Researcher: Which surface of the target, a tRNA-binding protein from Alphaproteobacteria, does this nanobody cover? Here is the target: MPDFFDIELRVGEIVKAETFAEAKKPAYKLWINFGAALGIKTSSAQITSLYTTQMLIGKLVIAVTNLEPKQVGPFISEVLLLGVDGKNDGDIILIAPDDKADIGNRVH

And the starting nanobody: EVQLVESGGGLVQTGDSLRLSCAASGSIFPIYMMAWFRQAPGKQRELVARVRSSGSTYYADFAKVRFTISRDTAKQTVYLQMSSLRPEDTAVYYCAVRVGDTLYWGQGTQVTVSS

Predicted starting complex, target first:
């Protein structure tokens, strides 16, 4: 069971997003840049109510980067994006740093 | 309202170079990211490259070696230098900028690379 201090949270940048047709619930497949050391990581995220795939490109996000990869249908989800509930049921608002943040930096 | 004007597209031969330009106007807020996307017939629009206000660049794998993105902050203009063009680079190229949570798009410029 991870302690909060054992969780790695890092700044990422979404560089590719696609509809996840194989998912049981509406979701996107995301490719997220975490800088040169970590590279590109993948995520499956149920964020289709407030975001289009095009809106997501270039968006900074905060993600958990030290979890075991999870198989989601034919896709492997390597990181978990942080979000909060929105106004309506099923809305997820992504947590992001200010636009000046350096990609790959750890939350502390 | 942000307006984007692309230029520099055209018909070229395999191996040629092209330089795309996109000028942004009308933003009263800082533009933190400027980018080029492309869309080939029957395909989804895909990121080619982006440059952030820090100067940091990112390139899609197909673009890393042959394409260079740059910006002129004083002119609010982003460029894409494309070298060693191939027929598979044929697409409409779109300029995009992010202001806050909004991504604004240009009208697109056609690049056609003949064999």
């Amino acid at each position: 069971m991870p302690d909060f201090f054992d969780i790695e949270l890092r700044v990422g940048e979404i560089v590719k997003a696609e509809t996840f047709a194989e998912a049981k619930k509406p979701a996107y497949k995301l490719w997220i840049n975490f800088g040169a050391a970590l590279g590109i990581k993948t995520s499956s995220a149920q964020i289709t109510s407030l975001y289009t795939t095009q809106m997501l490109i270039g968006k900074l996000v905060i993600a958990v980067t030290n979890l075991e990869p999870k198989q989601v249908g034919p896709f492997i989800s390597e990181v978990l994006l942080l979000g909060v509930d929105g106004k309506n049921d099923g809305d997820i608002i992504l947590i992001a740093p200010d636009d000046k943040a350096d990609i790959g930096n750890r939350v502390h | 309202e942000v307006q984007l004007v692309e230029s520099g597209g055209g018909l070229v031969q395999t191996g040629d170079s092209l330089r795309l330009s996109c000028a942004a106007s009308g933003s009263i807020f800082p533009i933190y990211m400027m980018a080029w996307f492309r869309q080939a017939p029957g395909k989804q629009r895909e990121l080619v490259a982006r440059v952030r206000s820090s100067g940091s660049t990112y390139y899609a794998d197909f673009a890393k070696v042959r394409f260079t993105i740059s910006r002129d902050t004083a002119k609010q203009t982003v460029y894409l230098q494309m070298s060693s063009l191939r027929p598979e680079d044929t697409a409409v190229y779109y300029c995009a900028v992010r202001v806050g949570d909004t991504l604004y798009w240009g009208q697109g410029t056609q690049v056609t690379v003949s064999s």

Modeller: It covers the stretch from Gln54 to Leu60, where a helix runs through a short loop into a strand, along with Glu13 and Val15 on another strand and the loop around Asp99. Numbering is sequential along each chain, with no antibody scheme. Every structure and binding effect here is a prediction, untested by experiment.

Researcher: Would I regret ordering the mutant with isoleucine in place of the binder's Thr57?

Modeller: Not really; predicted binding is about the same. Neither side chain at this CDR2 position keeps steady contact with the target, so the added hydrophobicity probably has nothing to act on. The starting design remains the current lead.

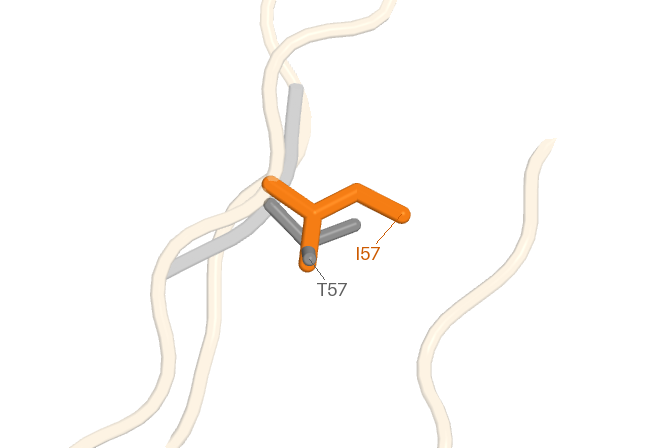
Isoleucine in place of Thr57, with no target residue near enough to draw; close-ups show old side chains in gray, new ones in orange and target residues in blue. Throughout, dashed lines are the polar contacts of just the one model drawn; only those that persist from model to model count as bonds in the text.

Researcher: Do tyrosine in place of Arg98 and asparagine in place of Asp101 together compromise recognition?

Modeller: Yes, severely, by the prediction. In CDR3, Arg98 hydrogen-bonds to the backbone of the target's Met55 and Ile57 and lies against Gly58 and Lys59, while Asp101 forms a salt bridge with that lysine. The mutant has no reliable placement on the target. Both charges vanish at once, so I can't apportion the blame, and the pair is dropped.

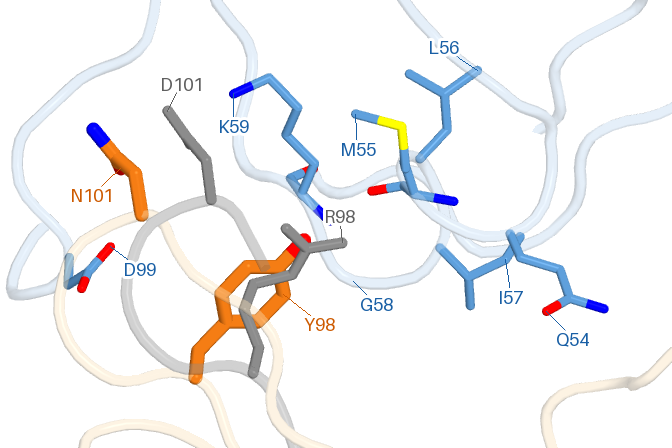
Tyrosine in place of Arg98 and asparagine in place of Asp101, with target residues Gln54 to Lys59 and Asp99.

Researcher: Briefly, what is the expected effect of lysine in place of Arg98?

Modeller: Essentially none. Lysine, also long and positive, keeps both backbone hydrogen bonds and the contact with Gly58, though not with Lys59. In the binder's framework, Trp105 gains a hydrogen bond to the target's Gln54, while Phe37 and Leu47 come off its Ile57. Arginine stays.

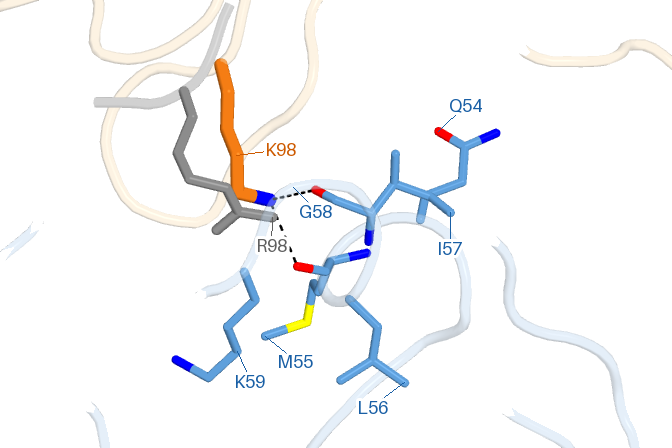
Lysine in place of Arg98, beside target residues Gln54 to Lys59.

Researcher: Stronger, weaker or no change: tryptophan in place of Arg52 with glycine in place of Asp101?

Modeller: A much weaker predicted binder. Arg52, in CDR2, forms a salt bridge with the target's Glu13, hydrogen-bonds to the Gly58 backbone and rests on Leu60. Neither replacement can form a salt bridge, and the model finds no convincing arrangement for the mutant. Either substitution could be responsible, and neither is kept.

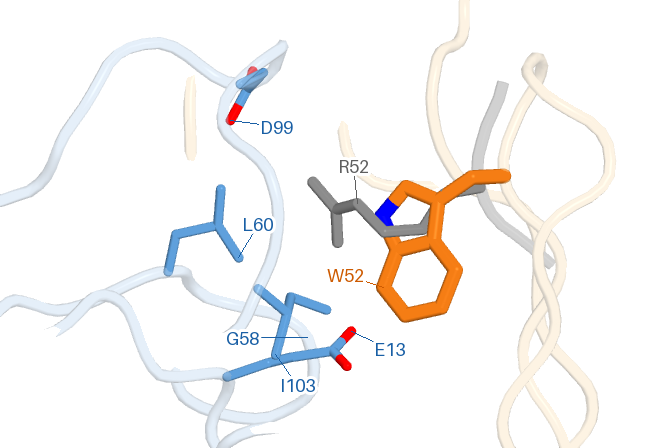
Tryptophan in place of Arg52, overlaid on the earlier pose, with the target's Glu13, Gly58 and Leu60.

Researcher: Is tryptophan in place of Tyr32 an order I'd regret?

Modeller: Not especially; modelled binding hardly moves. Either ring at this CDR1 position leans on the target's Asp99, and the larger one finds no new partner. The binder's Leu47 loses contact with Ile57, at no evident cost. We keep tyrosine.

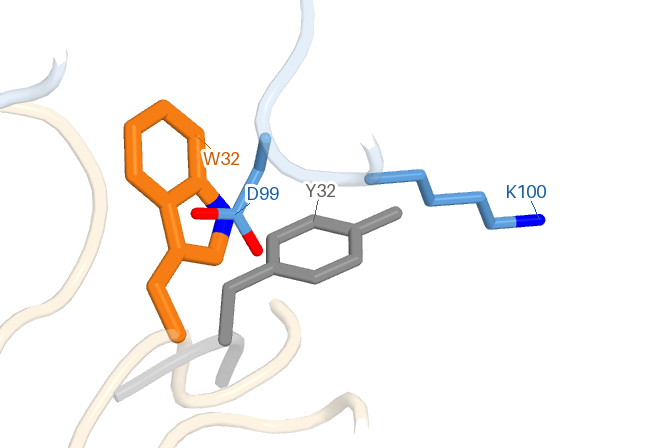
Tryptophan in place of Tyr32, near the target's Asp99 and Lys100.

Researcher: Does recognition suffer with tryptophan in place of Met33 and serine in place of Arg98?

Modeller: Yes, it is predicted to suffer badly. Met33, in CDR1, only grazes the target's Ile57 and Gly58, and the mutant's position on the target is uncertain. Serine is probably too short for arginine's backbone bonds, and tryptophan may crowd the loop, but the two effects can't be separated. The current lead stands.

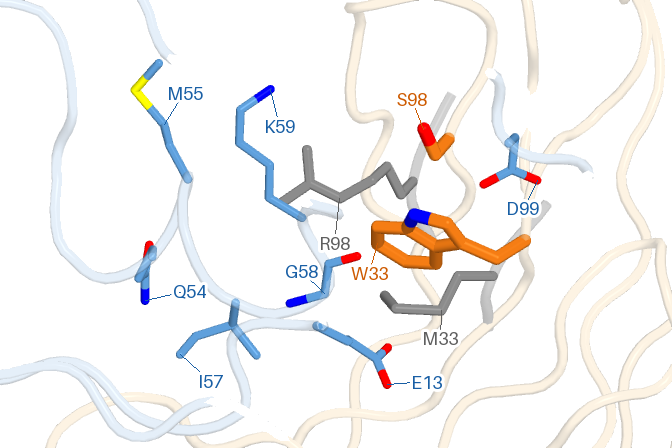
Tryptophan in place of Met33 and serine in place of Arg98, with target residues including Met55, Ile57 and Gly58.

Researcher: For my report, what should I expect from valine in place of Leu103?

Modeller: No appreciable effect on predicted binding. Both CDR3 side chains just brush the target's Gln54 and Ile57, so shortening this one presumably costs little. The binder's Leu47 again slips off Ile57. Valine is not adopted.

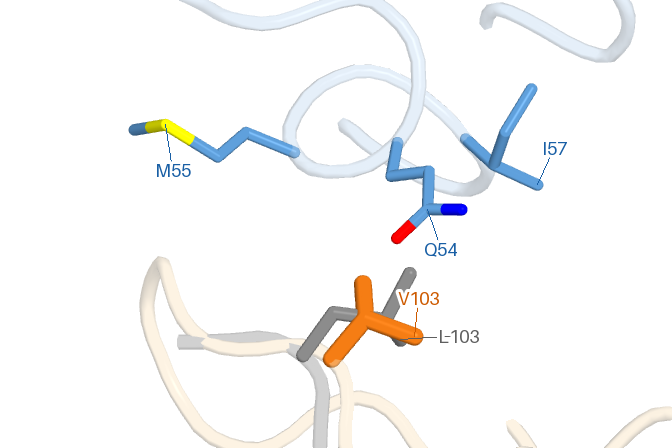
Valine in place of Leu103, near the target's Gln54, Met55 and Ile57.

Researcher: Sort methionine in place of Arg98 plus threonine in place of Leu103: stronger, weaker or unchanged?

Modeller: Far weaker, as computed, and no dependable pose emerges. Methionine is long but cannot donate side-chain hydrogen bonds to the target's Met55 and Ile57. I suspect that loss, since Leu103 makes so little contact, but threonine isn't tested alone. Both are discarded.

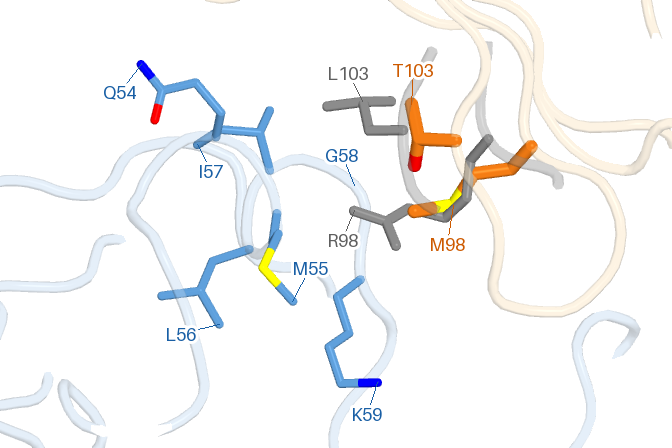
Methionine in place of Arg98 and threonine in place of Leu103, beside target residues Gln54 to Lys59.

Researcher: Would I be sorry to order glutamate in place of Arg98?

Modeller: Probably; predicted binding gets much worse. This single substitution leaves the model unable to seat the binder confidently. Backbone carbonyls at the end of a helix suit a positive hydrogen-bond donor, which would explain why arginine and lysine fit and glutamate doesn't. Arg98 remains.

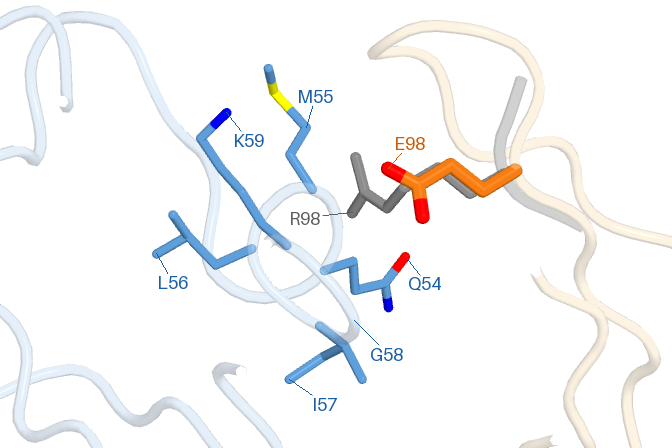
Glutamate in place of Arg98, overlaid on the earlier pose, with target residues Gln54 to Lys59.

Researcher: Does tryptophan in place of Tyr58 compromise recognition?

Modeller: No, predicted recognition improves. The CDR2 tyrosine sits against the target's Val15; tryptophan keeps that contact and also reaches Asn33. Its broader ring probably covers more of this strand surface. This mutant becomes the current lead.

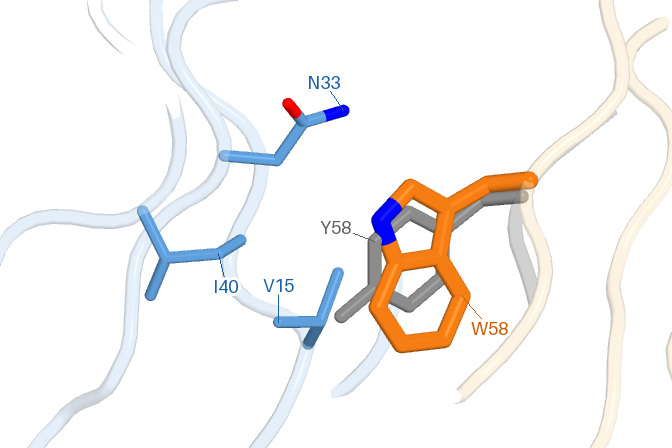
Tryptophan in place of Tyr58, with the target's Val15, Asn33 and Ile40.

Researcher: In short, what does valine in place of Arg52 do?

Modeller: It is expected to diminish binding greatly, and the mutant has no trustworthy pose. Short, nonpolar valine can supply neither the salt bridge to the target's Glu13 nor the hydrogen bond to Gly58, which likely help to anchor CDR2. Arginine is retained.

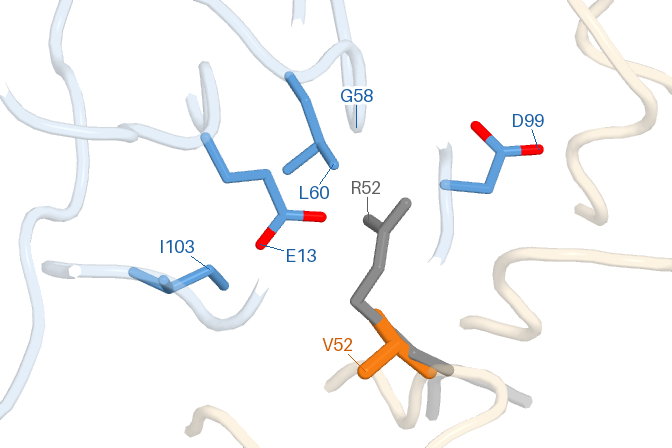
Valine in place of Arg52, with target residues including Glu13, Gly58 and Leu60.

Researcher: Which bin for glycine in place of Asp101 by itself: stronger, weaker or no change?

Modeller: Weaker, in the prediction. The salt bridge to the target's Lys59 goes, and glycine only skims Asp99. The binder's Met33, which lies against Gly58 in the current lead, loses that contact, and Arg52 trades its backbone bond from Gly58 to Asp99. Asp101 seems to help hold the wider interface in position, and it stays.

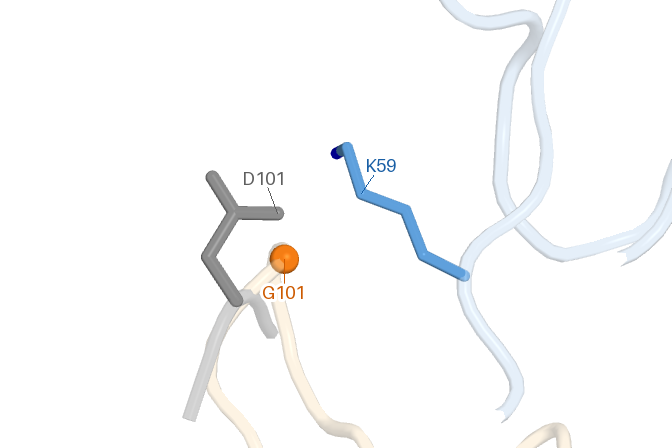
Glycine in place of Asp101, with the target's Lys59.

Researcher: Might I regret ordering alanine in place of Met33?

Modeller: Very likely; computed binding falls sharply. Methionine covers the target's Gly58, and with alanine the docking becomes unreliable. Because glycine has no side chain, the binder may need a long one to fill the space over it. We keep methionine.

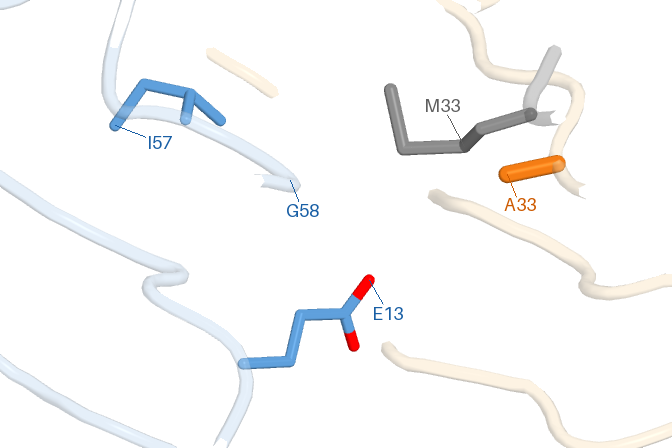
Alanine in place of Met33, with the target's Glu13, Ile57 and Gly58.

Researcher: Is recognition compromised by histidine in place of Arg52?

Modeller: Yes, the model has it weakening. Histidine leaves the target's Glu13, Gly58 and Leu60, instead hydrogen-bonding to the backbone of Lys100 and Ala101 and touching Asp102. The binder's Gly100 gains a backbone bond to Asp99, while Met33 leaves Gly58. These new bonds apparently can't replace arginine's reach and charge, so the current lead holds.

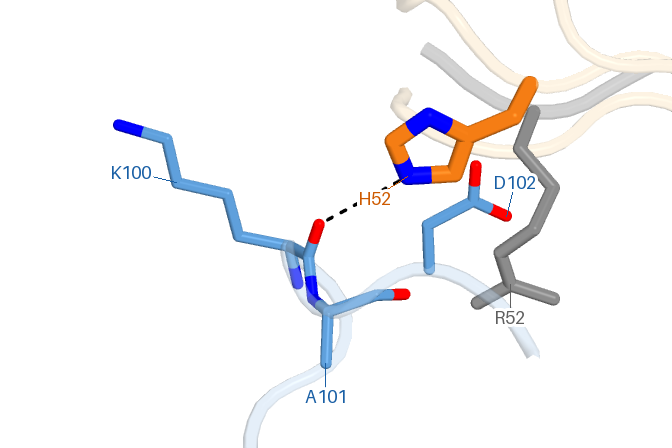
Histidine in place of Arg52, the old binder overlaid on the new pose, with the target's Lys100, Ala101 and Asp102.

Researcher: What do I report for threonine in place of Ser54 with aspartate in place of Ser56?

Modeller: They are expected to enhance binding. Neither CDR2 serine has a steady partner, whereas Thr54 rests against the target's Lys100 and Asp56 lightly touches Ile103. The binder's Ser53 also gains a hydrogen bond to Asp99, though Leu47 loses Ile57. A fuller grip on this loop may explain the gain, but neither substitution can be credited alone. Both enter the current lead.

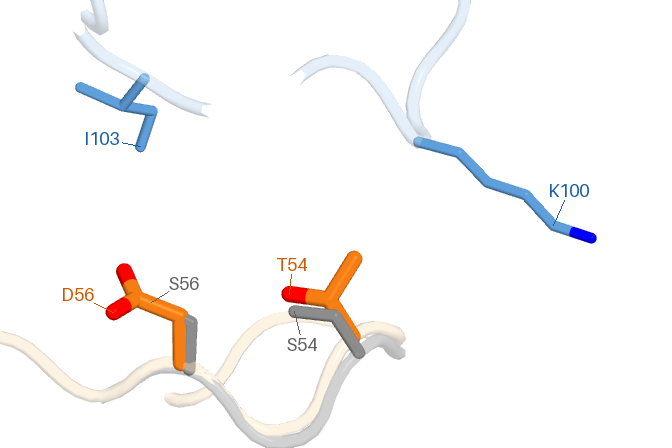
Threonine in place of Ser54 and aspartate in place of Ser56, with the target's Lys100 and Ile103.

Researcher: Stronger, weaker or unchanged with isoleucine in place of Val99?

Modeller: A stronger predicted binder. Neither residue at this CDR3 position steadily touches the target. The binder's Leu47 regains Ile57, but that contact disappears elsewhere without harm, so the contacts don't really explain the improvement. Ile99 joins the current lead.

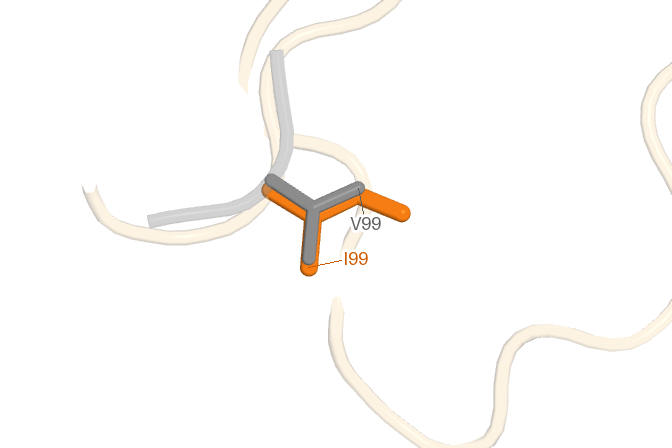
Isoleucine in place of Val99, with no target residue close enough to draw.

Researcher: Would I regret phenylalanine in place of Tyr32 together with isoleucine in place of Leu103?

Modeller: Probably; predicted binding worsens. Phe32 adds the target's Lys100 to its Asp99 contact, and the binder's Ile103 settles against Ile57. But Arg52 abandons Glu13, Gly58 and Leu60 for the target's Ile103 and the backbone of Asp99 and Ala101. That shift may outweigh the extra packing, though I can't say which substitution causes it. Neither is carried forward.

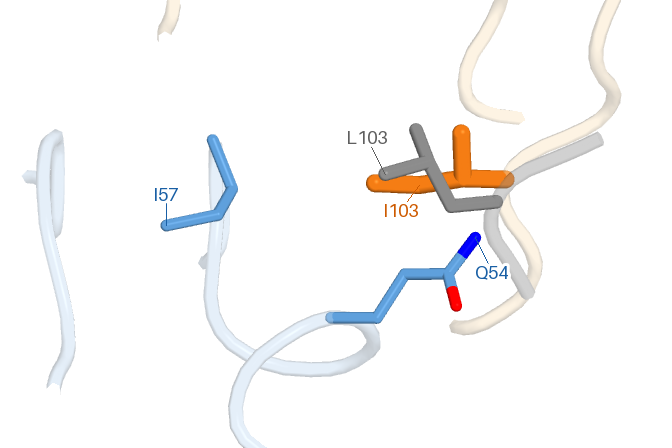
Isoleucine in place of Leu103, with the target's Gln54 and Ile57.

Researcher: Does serine in place of Asp101 impair recognition?

Modeller: Yes, heavily, according to the model. The salt bridge with the target's Lys59 disappears, and serine finds no lasting partner. Arg52 again leaves Glu13, Gly58 and Leu60 for the Asp99 loop. As with glycine, removing this charge seems to unsettle distant contacts, so aspartate stays.

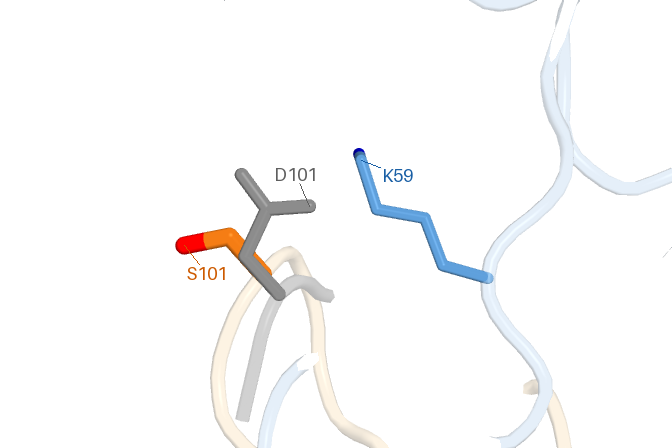
Serine in place of Asp101, with the target's Lys59.

Researcher: Which design comes out best overall?

Modeller: The one with threonine in place of Ser54, aspartate in place of Ser56, tryptophan in place of Tyr58 and isoleucine in place of Val99. It is predicted to bind far better than the start, although its modelled interface is only moderately certain. Its sequence is: EVQLVESGGGLVQTGDSLRLSCAASGSIFPIYMMAWFRQAPGKQRELVARVRSTGDTWYADFAKVRFTISRDTAKQTVYLQMSSLRPEDTAVYYCAVRIGDTLYWGQGTQVTVSS

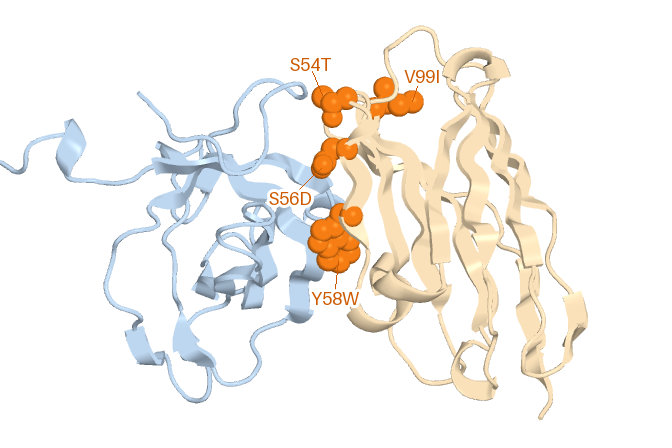
The whole final complex, target in pale blue and binder in pale orange, with side chains that differ from the start as orange spheres.

Researcher: So what does this target want from a binder?

Modeller: The predictions favor a charged core. Binder position 98 wants arginine or lysine to bond to the backbone of the target's Met55 and Ile57. Position 101 wants aspartate opposite Lys59. Position 52 wants arginine, which joins Arg50 at the target's Glu13 and, in the final design, also pairs with Asp99. Methionine at 33 covers Gly58.

Around that core they favor tryptophan at 58 over the target's Val15 and Asn33, Thr54 and Asp56 together beside the Lys100 loop, and, for unclear reasons, isoleucine at 99. Positions 32, 57 and 103 each tolerate the single substitution tried, without benefit. The predictions argue against removing or reversing the core charges, shrinking Met33 to alanine, or gaining peripheral contacts at the price of drawing Arg52 away from Glu13 and Gly58.